Client: An isoleucine sits on a helix of my target, retinoic acid receptor responder protein 2, with acidic and basic side chains nearby. How should a nanobody meet that surface?
The target sequence is MKCLLISLALWLGTVGTRGTEPELSETQRRSLQVALEEFHKHPPVQLAFQEIGVDRAEEVLFSAGTFVRLEFKLQQTNCPKKDWKKPECTIKPNGRRRKCLACIKMDPKGKILGRIVHCPILKQGPQDPQELQCIKIAQAGEDPHGYFLPGQFAFSRALRTK
My starting nanobody is QVQLQESGGGLVQPGGSLRLSCAASGSIFSSYIMGWYRQAPGKQRELVAAITGSGTADYADSVKGRFTISRDNAKNTVYLQMNSLKPEDTAVYYCTALRWYPYQQYWGQGTQVTVSS

Here is the predicted structure of the unmutated complex.
């Protein structure tokens, strides 16, 4: 019990915000990079996209690692996808936009225990099947006998701007 | 806070059917992903089925084609129709409710399902 409180305090991101509101935690930013990498690996993606805003972020510590759920937007750049990391790739005015859901779970050493990124071209209602996959990703690596305790030892931090 | 109460468990012969119900009280039911987990003696708890507020469902491979999850948002109730039951379906079945923002997951107390000759 005491260890959980100490861990929660250390987690509140008392370290390293850059003063931009809203700000992603380091874990959330790493998770966004994982999502961008996964997006650009998909064969139908031919051009590089940049993130243009994070609408929601939820970060939850489980016993096996940290789960991050992101809702964010991408916009097409003027570069081929192989160059998505290049700093000279700029957002194309009126470029195609995508609304994305990502769920990533990482252990304390940064190993990816599970990931999904979904950025549909067509907006056909909620991303329901991917929401169900996010349940499985959140449970990756968890001790089955702890099923009544998930999230009760975790601090949730949602990114919401005013 | 959401409170969940399961019902409909019992003893049934192989090949039989049962319908589990889970009544939810409290907050907005339609905003939750509802689900059923099960835990057999000596085995790990496993997700059996889950259903979103809009009615999209997914199933464990072991129950696909035999089990159907459904929900009635007006009655704040989720159901698990279990057909063609096998002895390996014997377990305690738990209802769950999950929401992402903020992350919260609630559990019922469980209902016993026993499939035996």
């Amino acid at each position: 019990m005491k260890c959980l409180l100490i861990s929660l305090a250390l987690w509140l991101g008392t370290v390293g915000t850059r003063g931009t509101e809203p700000e992603l935690s380091e874990t959330q930013r790493r998770s966004l990079q994982v999502a961008l990498e996964e997006f650009h690996k998909h064969p139908p993606v031919q051009l590089a996209f940049q993130e243009i805003g994070v609408d929601r972020a939820e970060e939850v510590l489980f016993s096996a690692g940290t789960f991050v759920r992101l809702e964010f937007k991408l916009q097409q750049t003027n570069c081929p996808k192989k160059d998505w990391k290049k700093p000279e790739c700029t957002i194309k005015p009126n470029g195609r936009r995508r609304k994305c859901l990502a769920c990533i779970k990482m252990d304390p050493k940064g190993k990816i225990l599970g990931r999904i990124v979904h950025c549909p071209i067509l907006k056909q209602g909620p991303q329901d099947p991917q929401e169900l996959q996010c349940i499985k990703i959140a449970q990756a690596g968890e001790d089955p006998h702890g099923y009544f305790l998930p999230g009760q030892f975790a601090f949730s931090r949602a990114l919401r701007t005013k | 806070q959401v409170q969940l109460q399961e019902s409909g468990g019992g003893l049934v012969q192989p090949g039989g059917s049962l319908r589990l119900s889970c009544a939810a009280s409290g907050s907005i039911f339609s905003s939750y992903i509802m689900g059923w987990y099960r835990q057999a003696p000596g085995k790990q708890r496993e997700l059996v089925a889950a259903i979103t507020g809009s009615g999209t469902a997914d199933y464990a491979d072991s129950v696909k084609g035999r089990f159907t999850i459904s929900r009635d948002n007006a009655k704040n109730t989720v159901y698990l129709q279990m057909n063609s039951l096998k002895p390996e379906d014997t377990a305690v079945y738990y209802c769950t409710a999950l929401r992402w923002y903020p992350y919260q997951q609630y559990w019922g107390q469980g209902t016993q399902v026993t499939v035996s000759s």

Consultant: That is the target's Ile135, touched by the binder's Ile33, Leu98 and Trp100. The binder's CDR2 loop meets the same helix, while CDR3 reaches the neighboring strands. Numbering runs sequentially along each chain, not by an antibody scheme. Every structure and every shift in binding here is computed, not measured.

Client: Good or bad for binding: tyrosine in place of the binder's Thr56 in CDR2, with isoleucine in place of Leu98 in CDR3?

Consultant: Good, by prediction. Tyr56 gives up a hydrogen bond to the target's Asp128 but covers Leu132 as well as Asp128 and Pro129, while Ile98 keeps the contact with Ile135. The broader nonpolar cover may explain the gain. Both changes carry forward into the best design so far, on which each new design builds.

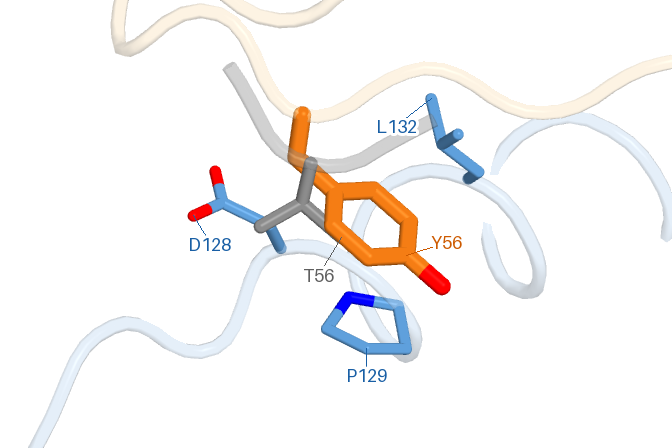
Tyrosine in place of Thr56 beside Asp128, Pro129 and Leu132, with the old side chain gray, the new one orange and target residues blue. Here and below, any dashes link polar atoms that lie close in one sampled model; the text counts only contacts that most of the models share.

Client: Could valine in place of both Asp58 in CDR2 and Trp100 weaken the interaction?

Consultant: Yes, it is predicted to weaken it greatly. Val58 touches the target's Leu132 but cannot keep the salt bridge to Lys136. Trp100 lies against Phe67, Arg69, Cys134 and Ile135 and hydrogen-bonds to Glu131; valine reaches only Arg69, and the binder shifts.

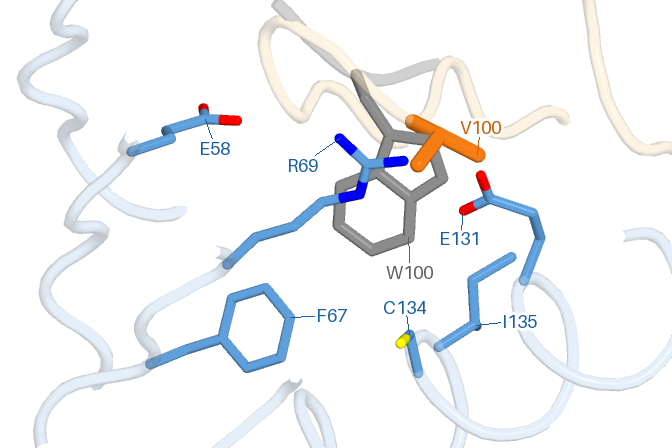
Valine in place of Trp100, with the target's Phe67, Arg69, Glu131 and Ile135.

Client: If my goal is a predicted gain in binding, is it worth synthesizing leucine in place of Ser54, lysine in place of Tyr56 and glutamate in place of Ile98?

Consultant: No, it is expected to bind far worse, and no reliable binding pose emerges. Leucine cannot reproduce Ser54's hydrogen bond to the target's Asp128, and two residues covering nonpolar surface become charged. Any of these could contribute.

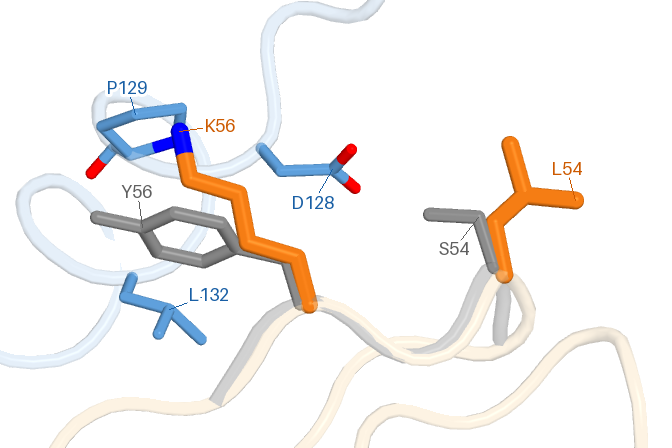
Lysine in place of Tyr56 and leucine in place of Ser54, overlaid on the earlier pose near the target's Asp128, Pro129 and Leu132.

Client: I only have budget for improvements. Does histidine in place of Pro102, with isoleucine in place of Gln104, qualify?

Consultant: It doesn't; predicted binding falls sharply, with no trustworthy pose. Pro102 only grazes the target's Glu58 and Ser156, and Gln104 has no lasting partner, so contacts don't explain it. Proline may help shape CDR3.

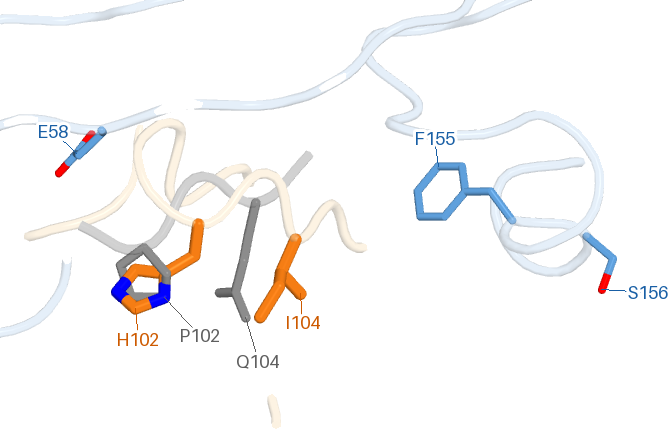
Histidine in place of Pro102 and isoleucine in place of Gln104, with the target's Glu58, Phe155 and Ser156.

Client: Good or bad: phenylalanine in place of Tyr101, tryptophan in place of Tyr103 and histidine in place of Gln105?

Consultant: Neither; predicted binding is about the same. Phe101 loses hydrogen bonds to the target's Arg69 and Glu71 but still lies against both. Trp103 keeps Val60 and Phe62 and adds Pro150 and Gly151, while His105 makes only glancing contact. These strands seem to tolerate different aromatic rings. The changes are not kept.

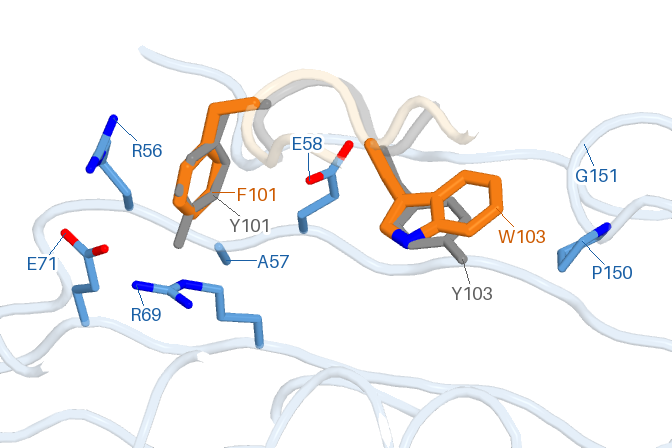
Phenylalanine in place of Tyr101 and tryptophan in place of Tyr103, with the target's Glu58, Arg69, Glu71 and Pro150.

Client: Could arginine in place of Thr52, with leucine in place of Ile98, weaken binding?

Consultant: Yes, a large loss is expected. Thr52 hydrogen-bonds to the target's Asp128 and touches Leu132; arginine merely brushes Gln127, Asp128 and Glu131, despite its complementary charge. Leu98 still meets Ile135, but the binder's Ile33 no longer does. Arginine may be too long for this spot.

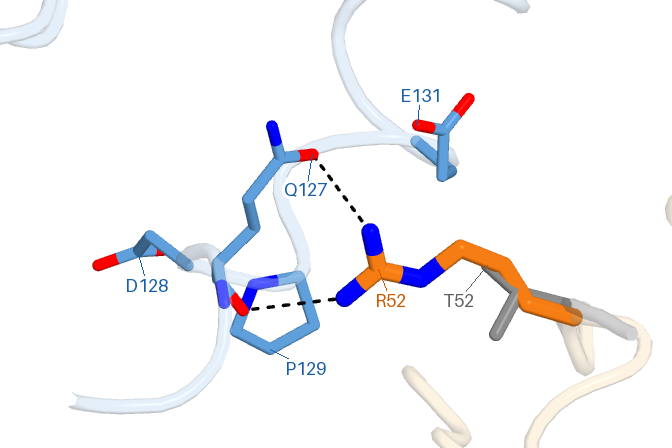
Arginine in place of Thr52 near the target's Gln127, Asp128 and Glu131, with the old binder overlaid on the new pose.

Client: Is aspartate in place of Ile33 in CDR1, with tryptophan in place of Ile98, worth making?

Consultant: No, it is predicted to bind far worse, though the pose is too uncertain to read. Both isoleucines touch the target's Ile135, and Ile33 also meets Leu132. A charge and a bulky ring plausibly fit that nonpolar patch poorly.

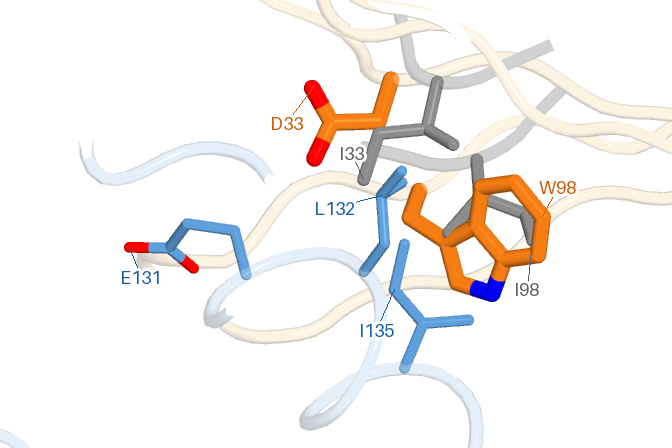
Aspartate in place of Ile33 and tryptophan in place of Ile98, with the target's Glu131, Leu132 and Ile135.

Client: Does leucine in place of Ile33, glycine in place of Thr52 and arginine in place of Tyr56 earn a share of my budget?

Consultant: It doesn't; modelled binding drops steeply. Leu33 keeps the target's Ile135 and the binder's new Arg56 keeps Asp128 and Pro129, but all three positions lose Leu132. Glycine also lacks the hydroxyl that bonds to Asp128. CDR2 appears to lose both polar and nonpolar grip.

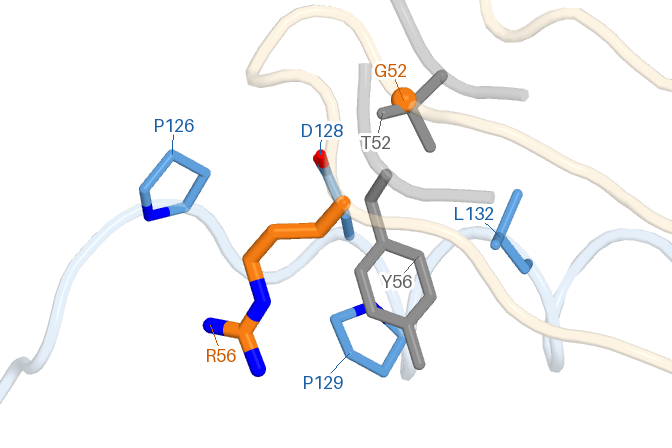
Arginine in place of Tyr56 and glycine in place of Thr52, with the target's Asp128, Pro129 and Leu132.

Client: Good or bad: tryptophan in place of Asp58, with isoleucine in place of Gln105?

Consultant: Bad, by prediction. Trp58 rests on the target's Leu132 and Ile105 reaches Gly151, but the salt bridge to Lys136 goes. As with valine at 58, nonpolar contact seems a poor trade for that charge pair, though neither change comes alone.

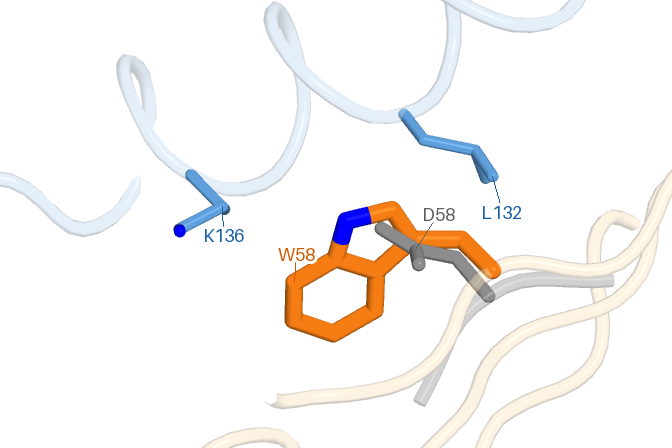
Tryptophan in place of Asp58, with the target's Leu132 and Lys136.

Client: Could valine in place of Tyr101, with leucine in place of Pro102, loosen the interaction?

Consultant: Yes, it is expected to loosen it greatly. Tyr101 spans the target's Arg56, Glu58, Arg69 and Glu71, whereas valine scarcely reaches the first two. Leu102 gains a backbone hydrogen bond to Glu58, but positions 101 and 103 lose theirs. Shorter reach and an altered loop may both matter.

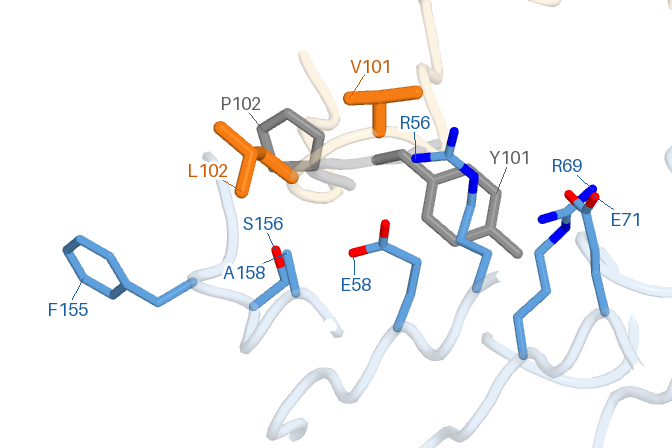
Valine in place of Tyr101 and leucine in place of Pro102, with the target's Arg56, Glu58, Arg69 and Glu71.

Client: Should I synthesize tryptophan in place of Tyr101, with glutamine in place of Tyr103?

Consultant: No, its computed binding is much worse, and no dependable pose is found. Glutamine removes the ring that covers the target's Val60 and Phe62, and tryptophan may crowd the charged strand residues. The two effects cannot be separated.

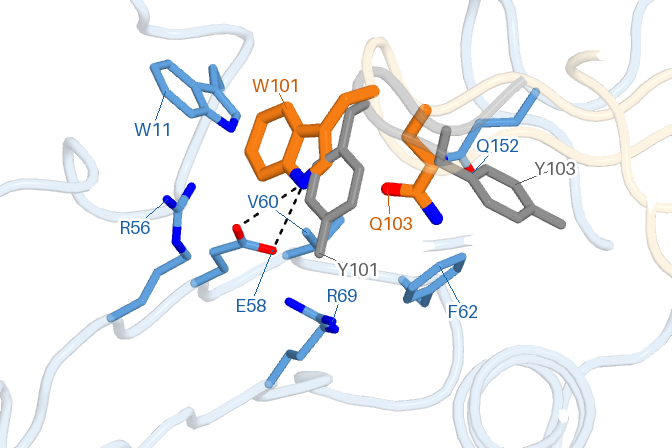
Glutamine in place of Tyr103 and tryptophan in place of Tyr101, with the target's Glu58, Val60, Phe62 and Arg69.

Client: Does phenylalanine in place of Trp100, serine in place of Pro102 and aspartate in place of Tyr103 qualify for my budget?

Consultant: It doesn't; expected binding falls a long way, and the binder's placement is uncertain. Aspartate would bring a charge to the target's nonpolar Val60 and Phe62, and serine may loosen the loop. This says little about Phe100 alone.

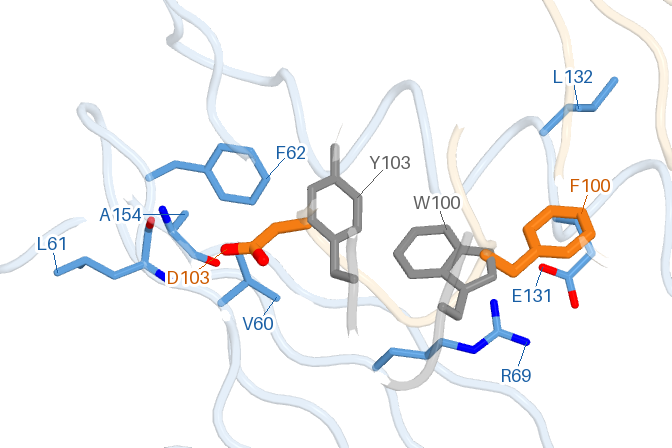
Phenylalanine in place of Trp100 and aspartate in place of Tyr103, overlaid on the earlier pose near the target's Val60, Phe62, Arg69 and Glu131.

Client: Good or bad: arginine in place of Ser54, with phenylalanine in place of Trp100?

Consultant: Good, by prediction. Arg54 turns a hydrogen bond with the target's Asp128 into a salt bridge and also touches Pro126. Phe100 loses the bond to Glu131 but keeps Phe67, Arg69, Cys134 and Ile135, and the binder's Gln105 now bonds to Gln139. The charge pair is a plausible source of the gain. Both changes join the best design so far.

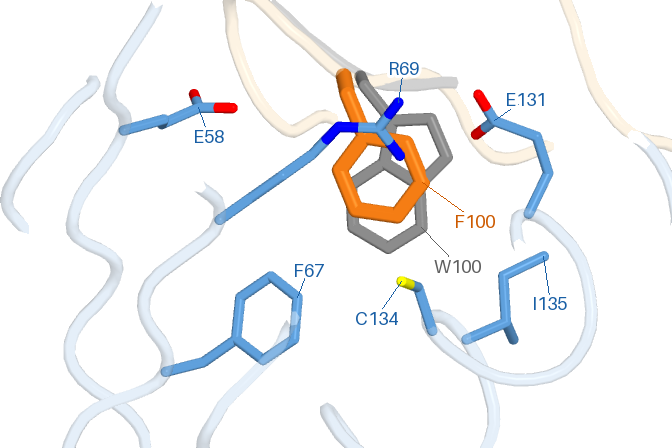
Phenylalanine in place of Trp100, with the target's Phe67, Arg69, Glu131, Cys134 and Ile135.

Client: Could threonine in place of both Ile33 and Phe100, with arginine in place of Tyr101, weaken binding?

Consultant: Unlikely; it is predicted to strengthen it. Thr33 retains only the target's Ile135. Thr100 gives up Phe67 but keeps Cys134 and Ile135 and hydrogen-bonds to Arg69 and Glu131, while the binder's Tyr103 picks up Phe67 and Gln139. Arg101 forms a salt bridge with Glu71, despite the target's positive Arg56 and Arg69 nearby. This polar network may outweigh the lost rings, and all three changes carry forward.

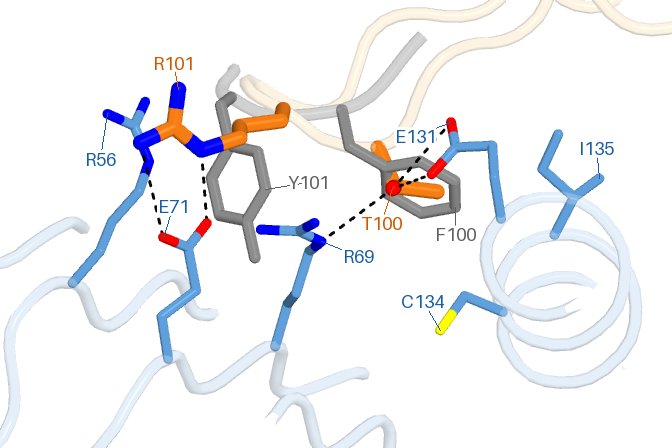
Arginine in place of Tyr101 and threonine in place of Phe100 near the target's Arg69, Glu71 and Glu131, with the old binder overlaid on the new pose.

Client: Is valine in place of Ile98, glutamine in place of Arg101 and tyrosine in place of Gln104 worth synthesizing?

Consultant: No, it is predicted to bind far worse. Val98 still touches the target's Ile135 and Tyr104 finds Gly151, but Gln101 offers Glu71 only a neutral hydrogen bond. Thr100 also loses its bond to Arg69 and its backbone bond to Glu131, suggesting that these contacts depend on one another.

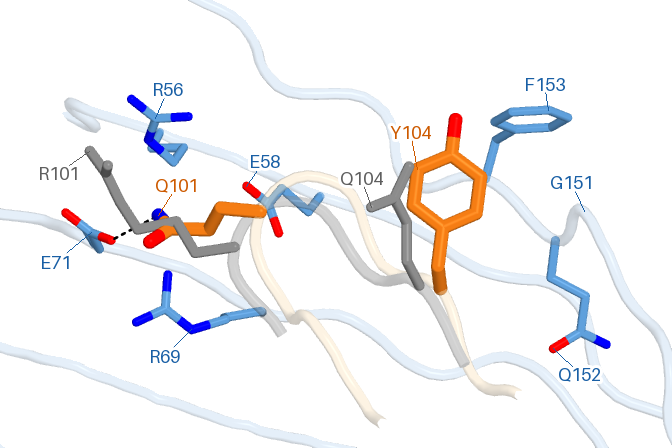
Glutamine in place of Arg101 and tyrosine in place of Gln104, with the target's Arg69, Glu71 and Gly151.

Client: Does lysine in place of Arg54, glutamate in place of Ile98 and phenylalanine in place of Tyr106 make my budget?

Consultant: It doesn't; predicted binding goes down and the binder shifts. Lys54 keeps a positive charge yet loses the salt bridge to the target's Asp128, making a backbone hydrogen bond instead. Glu98 sets a charge against Ile135, which may also cost something. Position 106 has no stable contact either way.

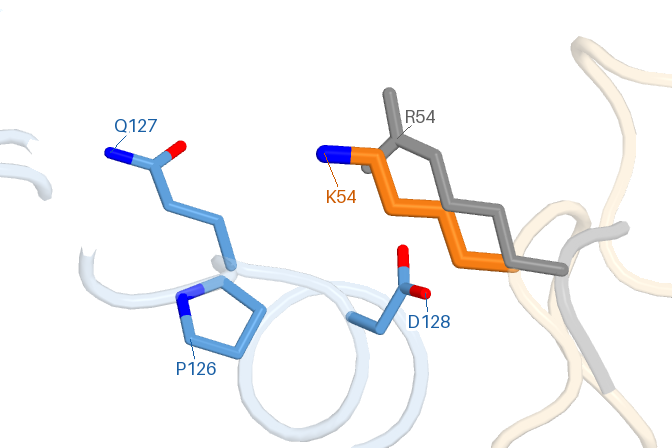
Lysine in place of Arg54, with the target's Pro126, Gln127 and Asp128.

Client: Good or bad: asparagine in place of Thr100, with leucine in place of Pro102?

Consultant: Very bad, by prediction. Asn100 holds none of threonine's contacts, and Leu102 only skims the target's Val60 and Ser156. The binder moves, with Arg101 leaving Glu71 for Glu58. Polarity alone seems insufficient at 100, although losing the proline could be responsible.

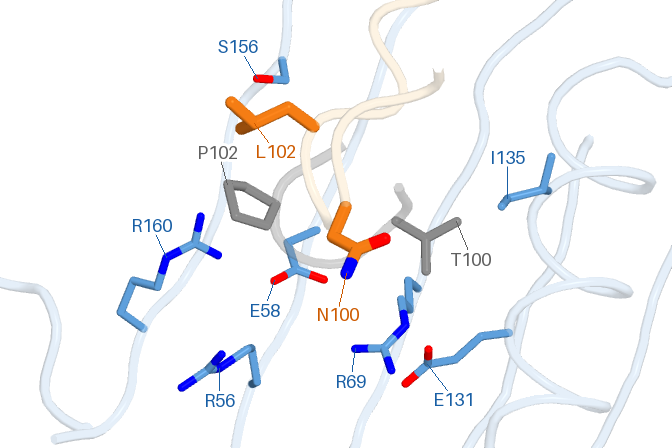
Asparagine in place of Thr100 and leucine in place of Pro102, with the target's Glu58, Arg69, Glu131 and Ile135.

Client: Could leucine in place of Ile98, phenylalanine in place of Thr100 and histidine in place of Gln105 weaken the interaction?

Consultant: Yes, the modelled interaction weakens greatly. Leu98 keeps the target's Ile135 and Phe100 regains Phe67, but the hydrogen bonds from positions 100 and 105 vanish, and Arg101 stops resting against Arg69 and Glu71. Phenylalanine works beside Tyr101, so it may simply suit Arg101 less well.

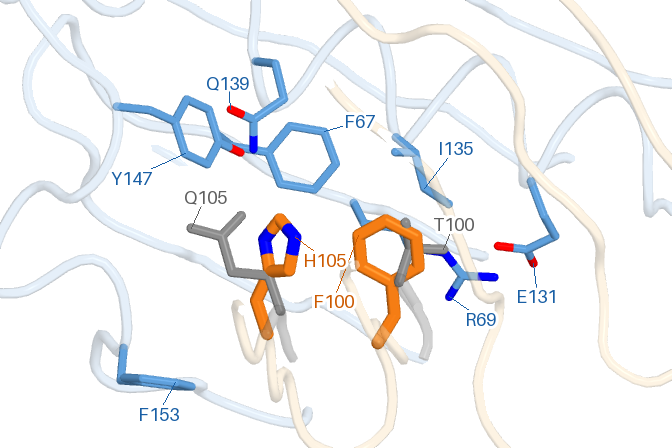
Phenylalanine in place of Thr100 and histidine in place of Gln105, with the target's Phe67, Arg69, Glu131 and Gln139.

Client: Which design comes out best overall?

Consultant: The one combining Thr33, Arg54, Tyr56, Ile98, Thr100 and Arg101. It is predicted to bind far better than the start, with a confidently modelled interface.
Its sequence is QVQLQESGGGLVQPGGSLRLSCAASGSIFSSYTMGWYRQAPGKQRELVAAITGRGYADYADSVKGRFTISRDNAKNTVYLQMNSLKPEDTAVYYCTAIRTRPYQQYWGQGTQVTVSS

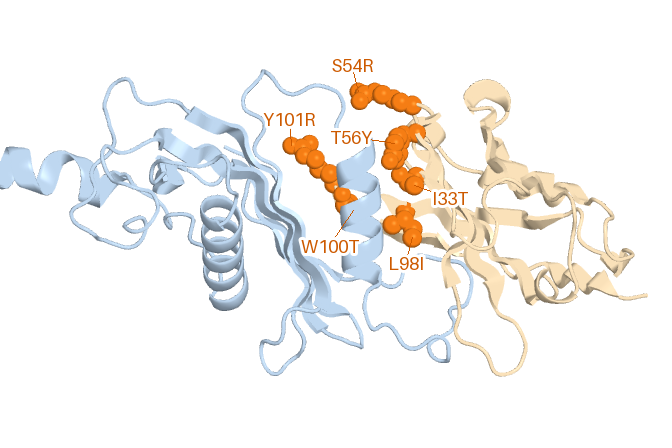
The whole final complex, with the target pale blue, the binder pale orange and side chains that differ from the start as orange spheres.

Client: What does this target want from a binder?

Consultant: Along the helix, the predictions favor Thr52 and Arg54 for the target's Asp128, Tyr56 over Pro129 and Leu132, and Asp58 opposite Lys136. Ile135 suits moderate, uncharged side chains such as Thr33 and Ile98. Toward the strands, they favor Thr100 linking Arg69 and Glu131, together with Arg101 reaching Glu71; aromatic residues at both positions are a workable, less favored alternative. Position 103 needs a ring over Val60 and Phe62, and Gln105 adds a bond to Gln139.

They argue against replacing Pro102 or Thr52, trading away the salt bridges, shortening position 101 to valine, or putting acidic residues at 33, 98 or 103. Since the changes come in groups, each single-position preference remains an inference.